# Fitting a minibinder to a bacterial copper-binding protein

A protein surface that mixes oily side chains, charges and exposed backbone poses a problem of exchange. Covering nonpolar groups usually pays, but each polar group stripped of its water needs a new partner. Here a 75-residue minibinder faces that problem on a copper-binding protein from an Alphaproteobacteria bacterium.

Target sequence: MTLVRNLALAGLVAVGLAGPAGAAGNLTTGATTIKIDLTPDKKFSTTAIEMETGKAYNLDITQRGTTEMQFHAPDLFGNSYIFQIVIEGKEIKPTGLRFLEFDEGGTIRVHLVPIRIGAFKYWVQGQEATMTGTVTVK

Starting binder: MEYLIADITFKELQDFIDENNATLDDAEPEPEDYLEDDELVHAFRIDTPSGEVIIIYLYLDKDNELYLKARYYRN

Predicted structure:
Amino acid sequence: MTLVRNLALAGLVAVGLAGPAGAAGNLTTGATTIKIDLTPDKKFSTTAIEMETGKAYNLDITQRGTTEMQFHAPDLFGNSYIFQIVIEGKEIKPTGLRFLEFDEGGTIRVHLVPIRIGAFKYWVQGQEATMTGTVTVK
Amino acid sequence: MEYLIADITFKELQDFIDENNATLDDAEPEPEDYLEDDELVHAFRIDTPSGEVIIIYLYLDKDNELYLKARYYRN
Repeated sequence: MTLVRNLALAGLVAVGLAGPAGAAGNLTTGATTIKIDLTPDKKFSTTAIEMETGKAYNLDITQRGTTEMQFHAPDLFGNSYIFQIVIEGKEIKPTGLRFLEFDEGGTIRVHLVPIRIGAFKYWVQGQEATMTGTVTVK
Repeated sequence: MEYLIADITFKELQDFIDENNATLDDAEPEPEDYLEDDELVHAFRIDTPSGEVIIIYLYLDKDNELYLKARYYRN
């Protein structure tokens, strides 16, 4: 069975209508907040996160210490639609995202919708031994 | 060459990628892909191992609901 054959249903918008994913794409009322803390002892508050494709998430990444840290998640960011980044109430609508740099404490919110399934790692540059986690997108 | 455009769900896209071990890359939209009322947010290209090419469009409607359309070629 191929997507082409399933989609050879020109005008058949009913394919997949039984799915529970009808609310999955709403960016303003459907976003789930997931928090990741970068702790002063150089650890993540969580190293295992689950997401679903087509659902909206606010990924709130908070530096709790004062050490300069770069948060990297290129596979998650590159396989998601990044709706916006929020820093202290300011919204940025990017066309791409390499990494987030925390020169001091604070929260950066990444508002995204994962598009592709997979297991996508995140880490702090130079601290991978203690600061690596995985987002599993289904 | 004729092509068809159909609505698909995120689940259908996920199932297709899984079933076919397909790749998903960025695609450049054509002028006719832009809609009058809804925003074209992004376009993707799927290549199947059998050589089929499918274009996936991500649209945002005025109620901030995301949805997908697929463009594929009929043999």

All structures and binding outcomes here are computational predictions, not measurements. Each round changes the parent sequence, meaning the best binder so far. Residues belong to the binder unless identified as the target's.

## Round 1: aspartate in place of Ile8, threonine in place of Phe10, serine in place of Tyr72

These residues sit in a loop, helix 1 and strand 4, respectively. Their contacts are unknown, because the starting binder cannot be placed reliably on the target. Computationally, the variant binds less favorably than the parent sequence, which is retained. Its placement is also uncertain, so no contact explains the loss.

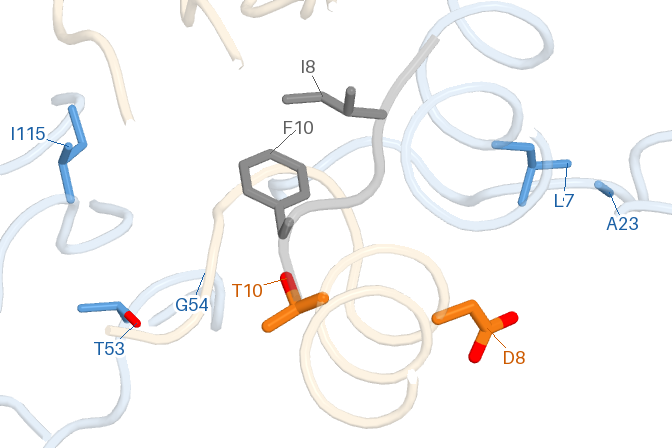
Threonine in place of Phe10 and aspartate in place of Ile8 near target Thr53, Gly54 and Ile115, with old side chains gray, new ones orange and target residues blue. In every panel, a dashed line is a polar contact in that particular model; the discussion ignores those that don't recur across predictions.

## Round 2: proline in place of Asp26

Asp26 lies in a loop and has no assignable contacts. For predicted binding, proline is beneficial, and it enters the parent sequence. The binder now adopts a credible position, although Pro26 makes no lasting contact with the target. Proline restricts backbone rotation, so it may help by organizing the loop.

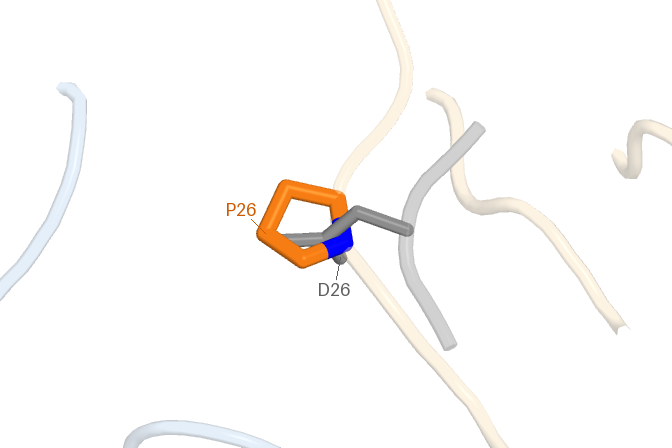
Proline in place of Asp26, with no target residue near enough to show.

## Round 3: tyrosine in place of Asn20, isoleucine in place of His42, leucine in place of Glu65

Asn20 in helix 1 has no regular target partner. His42 in strand 2 rests against target Tyr81, and Glu65 in strand 4 touches and hydrogen-bonds to target Asn26. In modelled binding, the variant is impaired, and it is dropped. It no longer docks in a defined way. Leucine cannot reproduce glutamate's side-chain hydrogen bond, a plausible cause, though any of the changes could contribute.

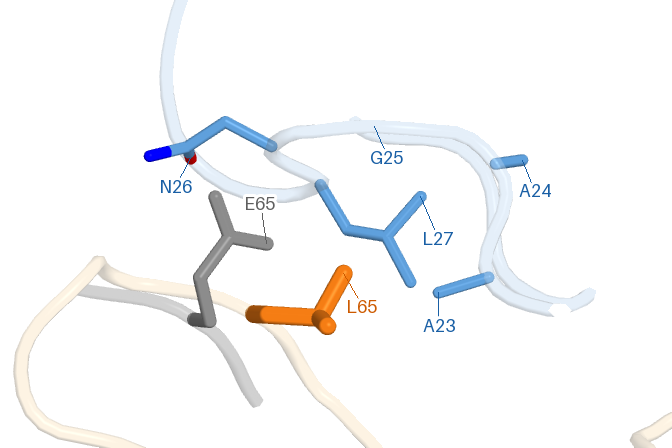
Leucine in place of Glu65, beside target Gly25, Asn26 and Leu27.

## Round 4: phenylalanine in place of Leu24, tryptophan in place of Phe44, aspartate in place of Ser50

Leu24 in a loop and Phe44 in strand 2 both touch target Ile115, while loop residue Ser50 has no consistent contact. The changes help predicted binding, and all three are carried forward.

Both new rings meet target Ile115, and Phe24 also reaches target Arg116. That arginine gains a hydrogen bond from Gln14 and contact with Ile17, while Tyr72 leaves target Leu7. Larger aromatic faces probably cover the isoleucine and the arginine's long side chain better, but no single change can claim the gain.

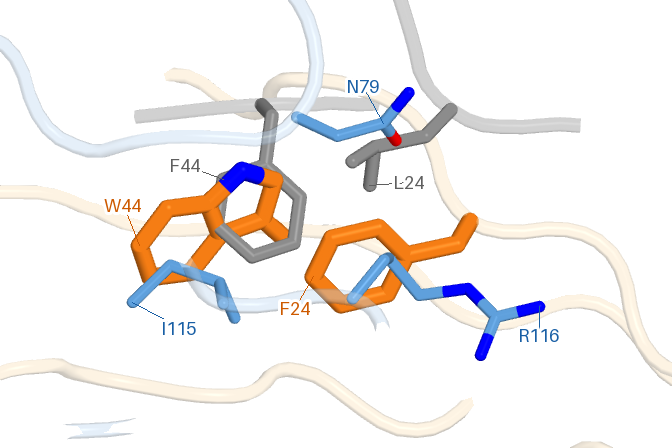
Phenylalanine in place of Leu24 and tryptophan in place of Phe44, with target Asn79, Ile115 and Arg116.

## Round 5: histidine in place of Phe16

Phe16, in helix 1, makes no persistent contact with the target. In computed binding, the histidine variant compares unfavorably with the parent sequence, so phenylalanine stays.

His16 finds no target partner either, yet the binder shifts. Asn64 gains contact with target Thr28 and Leu66 with target Tyr81, but His42 leaves that tyrosine and Gln14 loses its hydrogen bonds to target Ile115 and Arg116. Phe16 may position the helix through internal packing that a smaller, more polar ring cannot maintain.

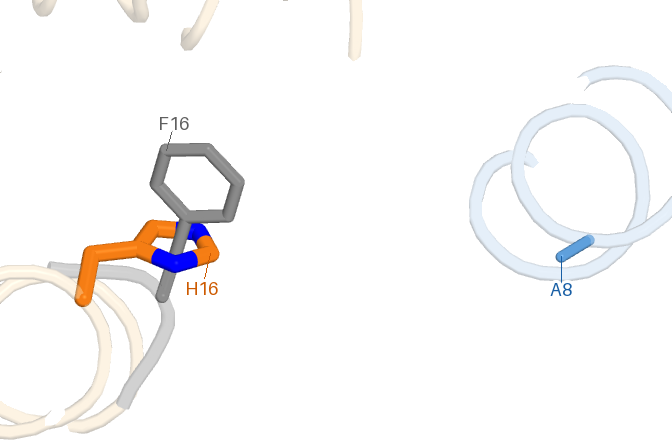
Histidine in place of Phe16, with target Ala8.

## Round 6: tyrosine in place of Phe24

From its loop, Phe24 covers target Ile115 and Arg116. Tyrosine is predicted to be very harmful to binding and is not adopted. The complex loses its well-defined arrangement. The added hydroxyl may be hard to accommodate in this particular parent sequence, but there are no reliable contacts to confirm that.

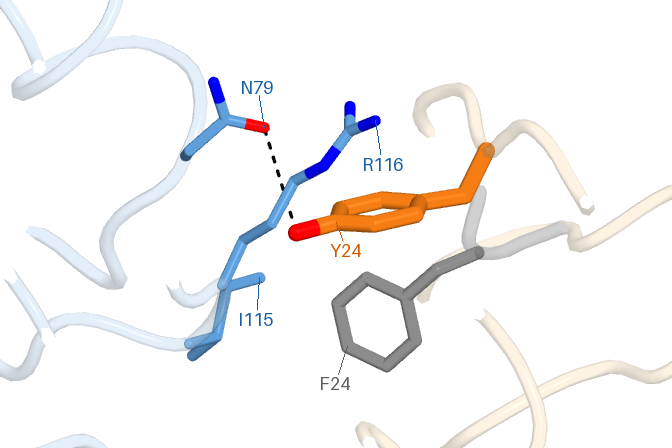
Tyrosine in place of Phe24, with target Asn79, Ile115 and Arg116.

## Round 7: leucine in place of Tyr72

Tyr72, in strand 4, now has no stable contact with the target. Predicted binding is impaired in the leucine variant, and tyrosine remains. Leu72 also lacks a target partner, so the contacts leave this result unexplained.

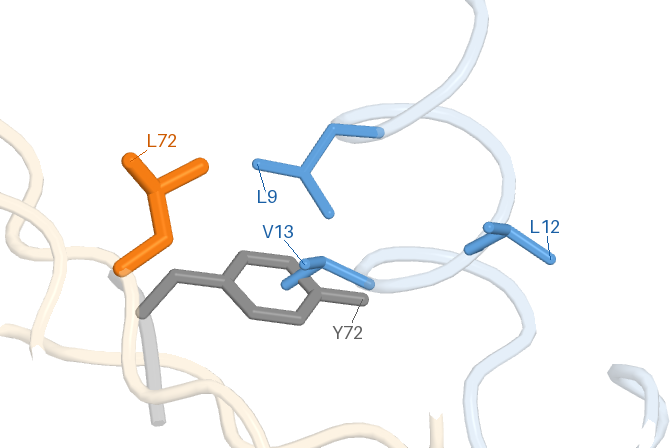
Leucine in place of Tyr72, with target Leu9, Leu12 and Val13.

## Round 8: methionine in place of Asp7

Asp7, in strand 1, only grazes target Gly16. The change hurts modelled binding severely and is discarded. No dependable docking remains. So light a contact hardly accounts for the loss, and the aspartate may instead matter to the binder's own structure.

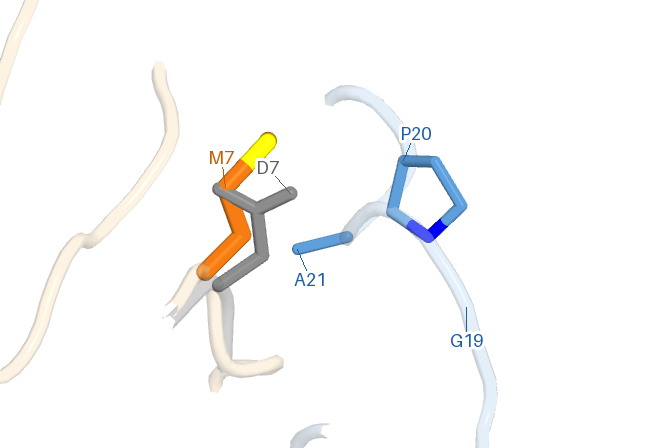
Methionine in place of Asp7, with the variant laid onto the earlier design's pose near target Gly19, Pro20 and Ala21.

## Round 9: valine in place of Ala6, glutamine in place of Glu12, serine in place of Lys69

These residues lie in strand 1, helix 1 and strand 4, and none consistently touches the target. Computationally, the variant binds far less favorably than the parent sequence, which stands. Its position on the target becomes uncertain. Added bulk or lost charges might disturb the fold, but their effects cannot be separated.

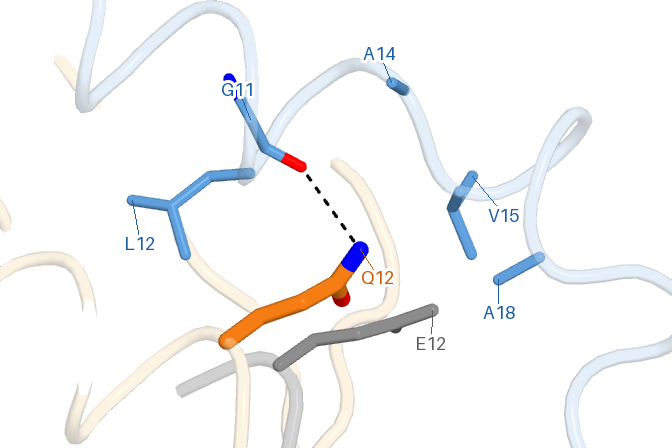
Glutamine in place of Glu12, near target Gly11, Leu12 and Val15.

## Round 10: asparagine in place of Gln14

Gln14, in helix 1, hydrogen-bonds to target Arg116 and to the backbone of target Ile115 and Ile117, and it also leans on that last residue. Asparagine is beneficial for predicted binding and joins the parent sequence. Asn14 keeps all these interactions and adds close contact with target Arg116. The same amide on a side chain one carbon shorter probably gives a snugger fit, with less flexibility to lose on binding.

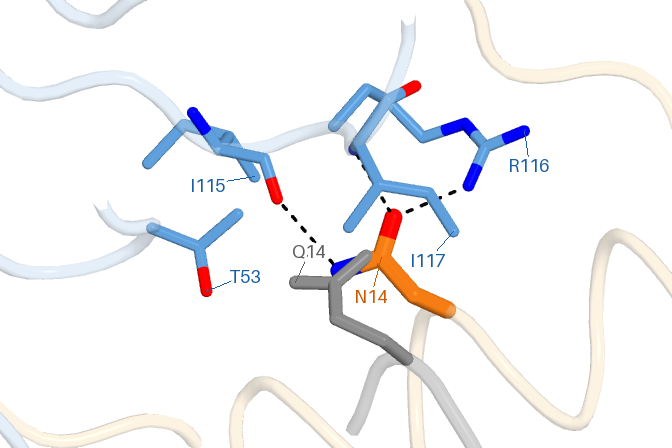
Asparagine in place of Gln14, with target Ile115, Arg116 and Ile117.

## Round 11: tyrosine in place of Phe24, alongside Asn14

Phe24 still lies against target Ile115 and Arg116. Modelled binding is essentially unchanged, and the parent sequence keeps phenylalanine. Tyr24 touches the same target residues. Only position 14 distinguishes this variant from that of round 6, which suggests that Asn14 makes the interface more tolerant. A substitution's effect depends on the sequence around it.

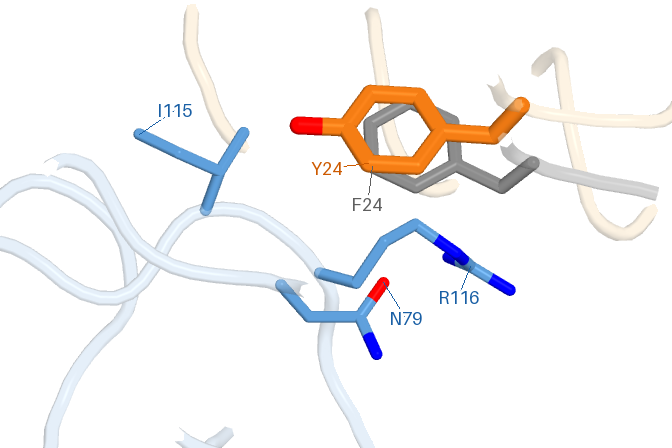
Tyrosine in place of Phe24, beside target Asn79, Ile115 and Arg116.

## Round 12: alanine in place of Ile17, glutamate in place of Asp18, leucine in place of Asn64

In helix 1, Ile17 presses against target Arg116 and Asp18 forms a salt bridge with it. Asn64, in strand 4, hydrogen-bonds to target Thr28 and, through its backbone, to target Asn26 and Leu27. Together the changes hurt predicted binding, and none is kept.

Ala17 scarcely reaches the arginine, while Glu18 preserves the salt bridge and touches target Ile117. Leu64 retains only the backbone bond to target Leu27. The binder shifts, parting Phe24 from target Ile115 and bringing Leu66 against target Tyr81 instead of His42. Lost packing and hydrogen bonds plausibly outweigh the new contacts.

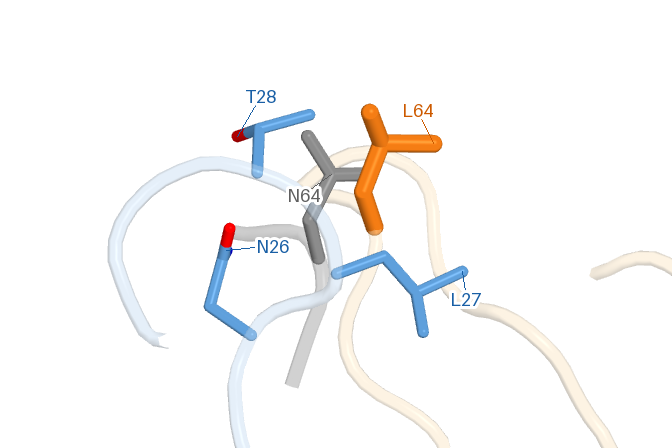
Leucine in place of Asn64, with target Asn26, Leu27 and Thr28.

## Round 13: tyrosine in place of Phe10, tryptophan in place of Val41, tyrosine in place of Asn75

Phe10 in helix 1 nestles among target Ala24, Thr53, Gly54 and Ile115. Val41 in strand 2 touches target Tyr81, and terminal Asn75 has no regular partner. The variant's computed binding is less favorable, so the parent sequence stays.

Tyr10 loses contact with target Ile115, Trp41 spreads across target Leu27, Tyr81 and Phe83, and Tyr75 remains unengaged. The hydroxyl at position 10 may fit poorly, though its effect is not isolated.

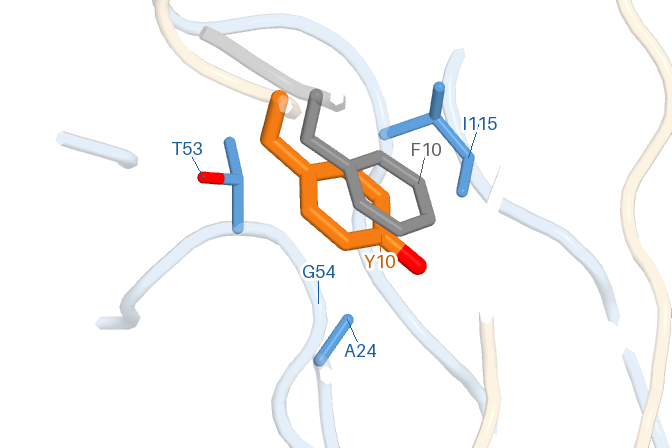
Tyrosine in place of Phe10, with target Ala24, Thr53, Gly54 and Ile115.

## Round 14: serine in place of Asp63

Loop residue Asp63 hydrogen-bonds through its backbone to target Asn26. For predicted binding, serine is inconsequential, and aspartate is retained. The binder shifts, but the bond survives, probably because serine offers the same backbone groups.

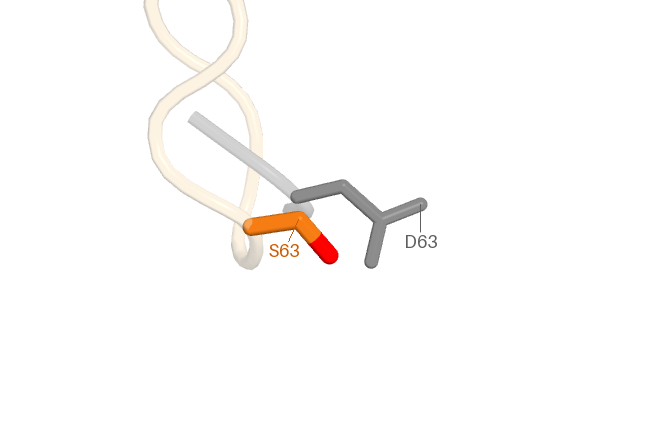
Serine in place of Asp63, with no target residue close enough to draw.

## Round 15: glutamine in place of Val41

Val41, in strand 2, makes a nonpolar contact with target Tyr81. Modelled binding is improved, and glutamine is carried forward. Gln41 both lies against the tyrosine and hydrogen-bonds to it, and Trp44 now touches it too. Tyrosine offers a ring and a hydroxyl, and glutamine's methylenes and amide appear to suit that combination.

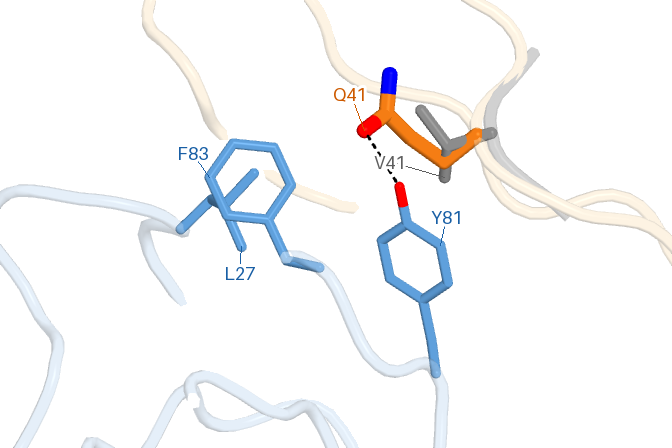
Glutamine in place of Val41, with target Leu27, Tyr81 and Phe83.

## Round 16: glutamine in place of Asn75

Asn75 ends the chain and has no sustained target contact. The change is neutral for predicted binding and is not adopted. Gln75 is equally unengaged, so the longer amide presumably has little to influence.

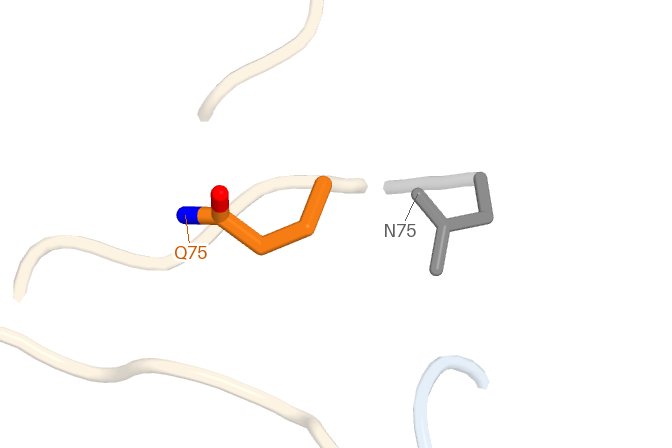
Glutamine in place of Asn75, with the old binder laid onto the new pose and no target residue near enough to show.

## Round 17: tryptophan in place of Leu58, methionine in place of Leu66 and Tyr72

Leu58 in strand 3 touches target Tyr81. In strand 4, Leu66 pairs its backbone with that of target Gly25 and contacts target Leu27 and Val113, while Tyr72 has no lasting partner. Computationally, the variant binds far less favorably than the parent sequence and is set aside.

The binder docks differently. Trp58 touches and hydrogen-bonds to target Tyr81. Met66 makes backbone hydrogen bonds to target Leu27 and Thr28 and lies against both, as well as target Phe83, while Met72 stays unengaged. The new side chains may push strand 4 out of its favored alignment, although the responsible change is unknown.

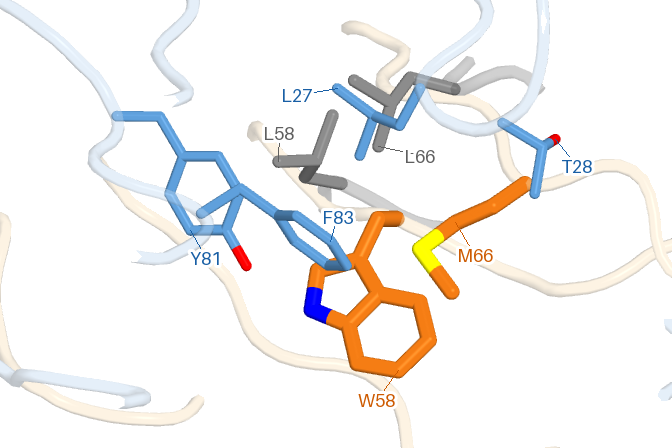
Methionine in place of Leu66 and tryptophan in place of Leu58, with the old binder laid onto the new pose near target Leu27, Thr28, Tyr81 and Phe83.

## The resulting design

The best design comes from round 15 and carries Asn14, Phe24, Pro26, Gln41, Trp44 and Asp50. It is predicted to bind far better than the starting binder, with a confidently modelled interface.

Final sequence: MEYLIADITFKELNDFIDENNATFDPAEPEPEDYLEDDELQHAWRIDTPDGEVIIIYLYLDKDNELYLKARYYRN

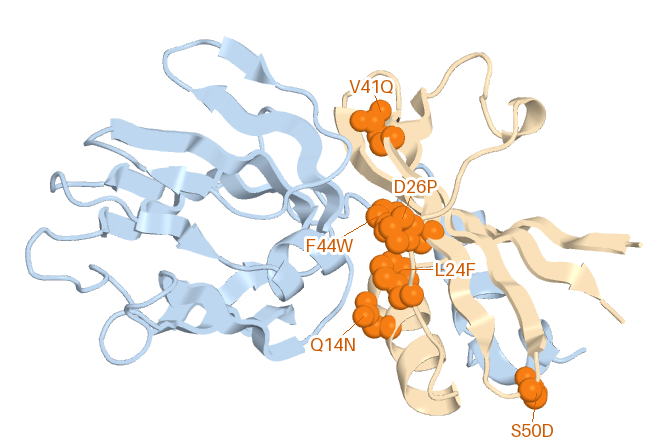
The whole final complex, with the target pale blue, the binder pale orange and side chains that differ from the start as orange spheres.

## What this target wants from a binder

Around the target loop from Ile115 to Ile117, the predictions favor nonpolar cover combined with well-placed polar groups. Aromatic Phe10, Phe24 and Trp44 surround target Ile115, and a short amide at position 14 hydrogen-bonds to the loop. Nonpolar Ile17 and acidic Asp18 complement target Arg116.

At target Tyr81, the predictions favor glutamine at position 41, which both packs and hydrogen-bonds, with His42, Trp44 and Leu58 alongside. Along target Gly25 to Thr28, they favor backbone hydrogen bonds from positions 63, 64 and 66, polar side chains at 64 and 65, and leucines at 60 and 66 against target Leu27. Many of these preferences rest on modelled contacts or grouped changes, whereas the gains from Asn14, Gln41 and the loop residue Pro26 are each isolated.

The predictions disfavor combinations that put leucine at 64 or 65, or that alter the backbone pairing of strand 4. They also caution against treating Asp7, Phe16 and Tyr72 as free positions, since replacing each one costs predicted binding despite little or no direct contact with the target.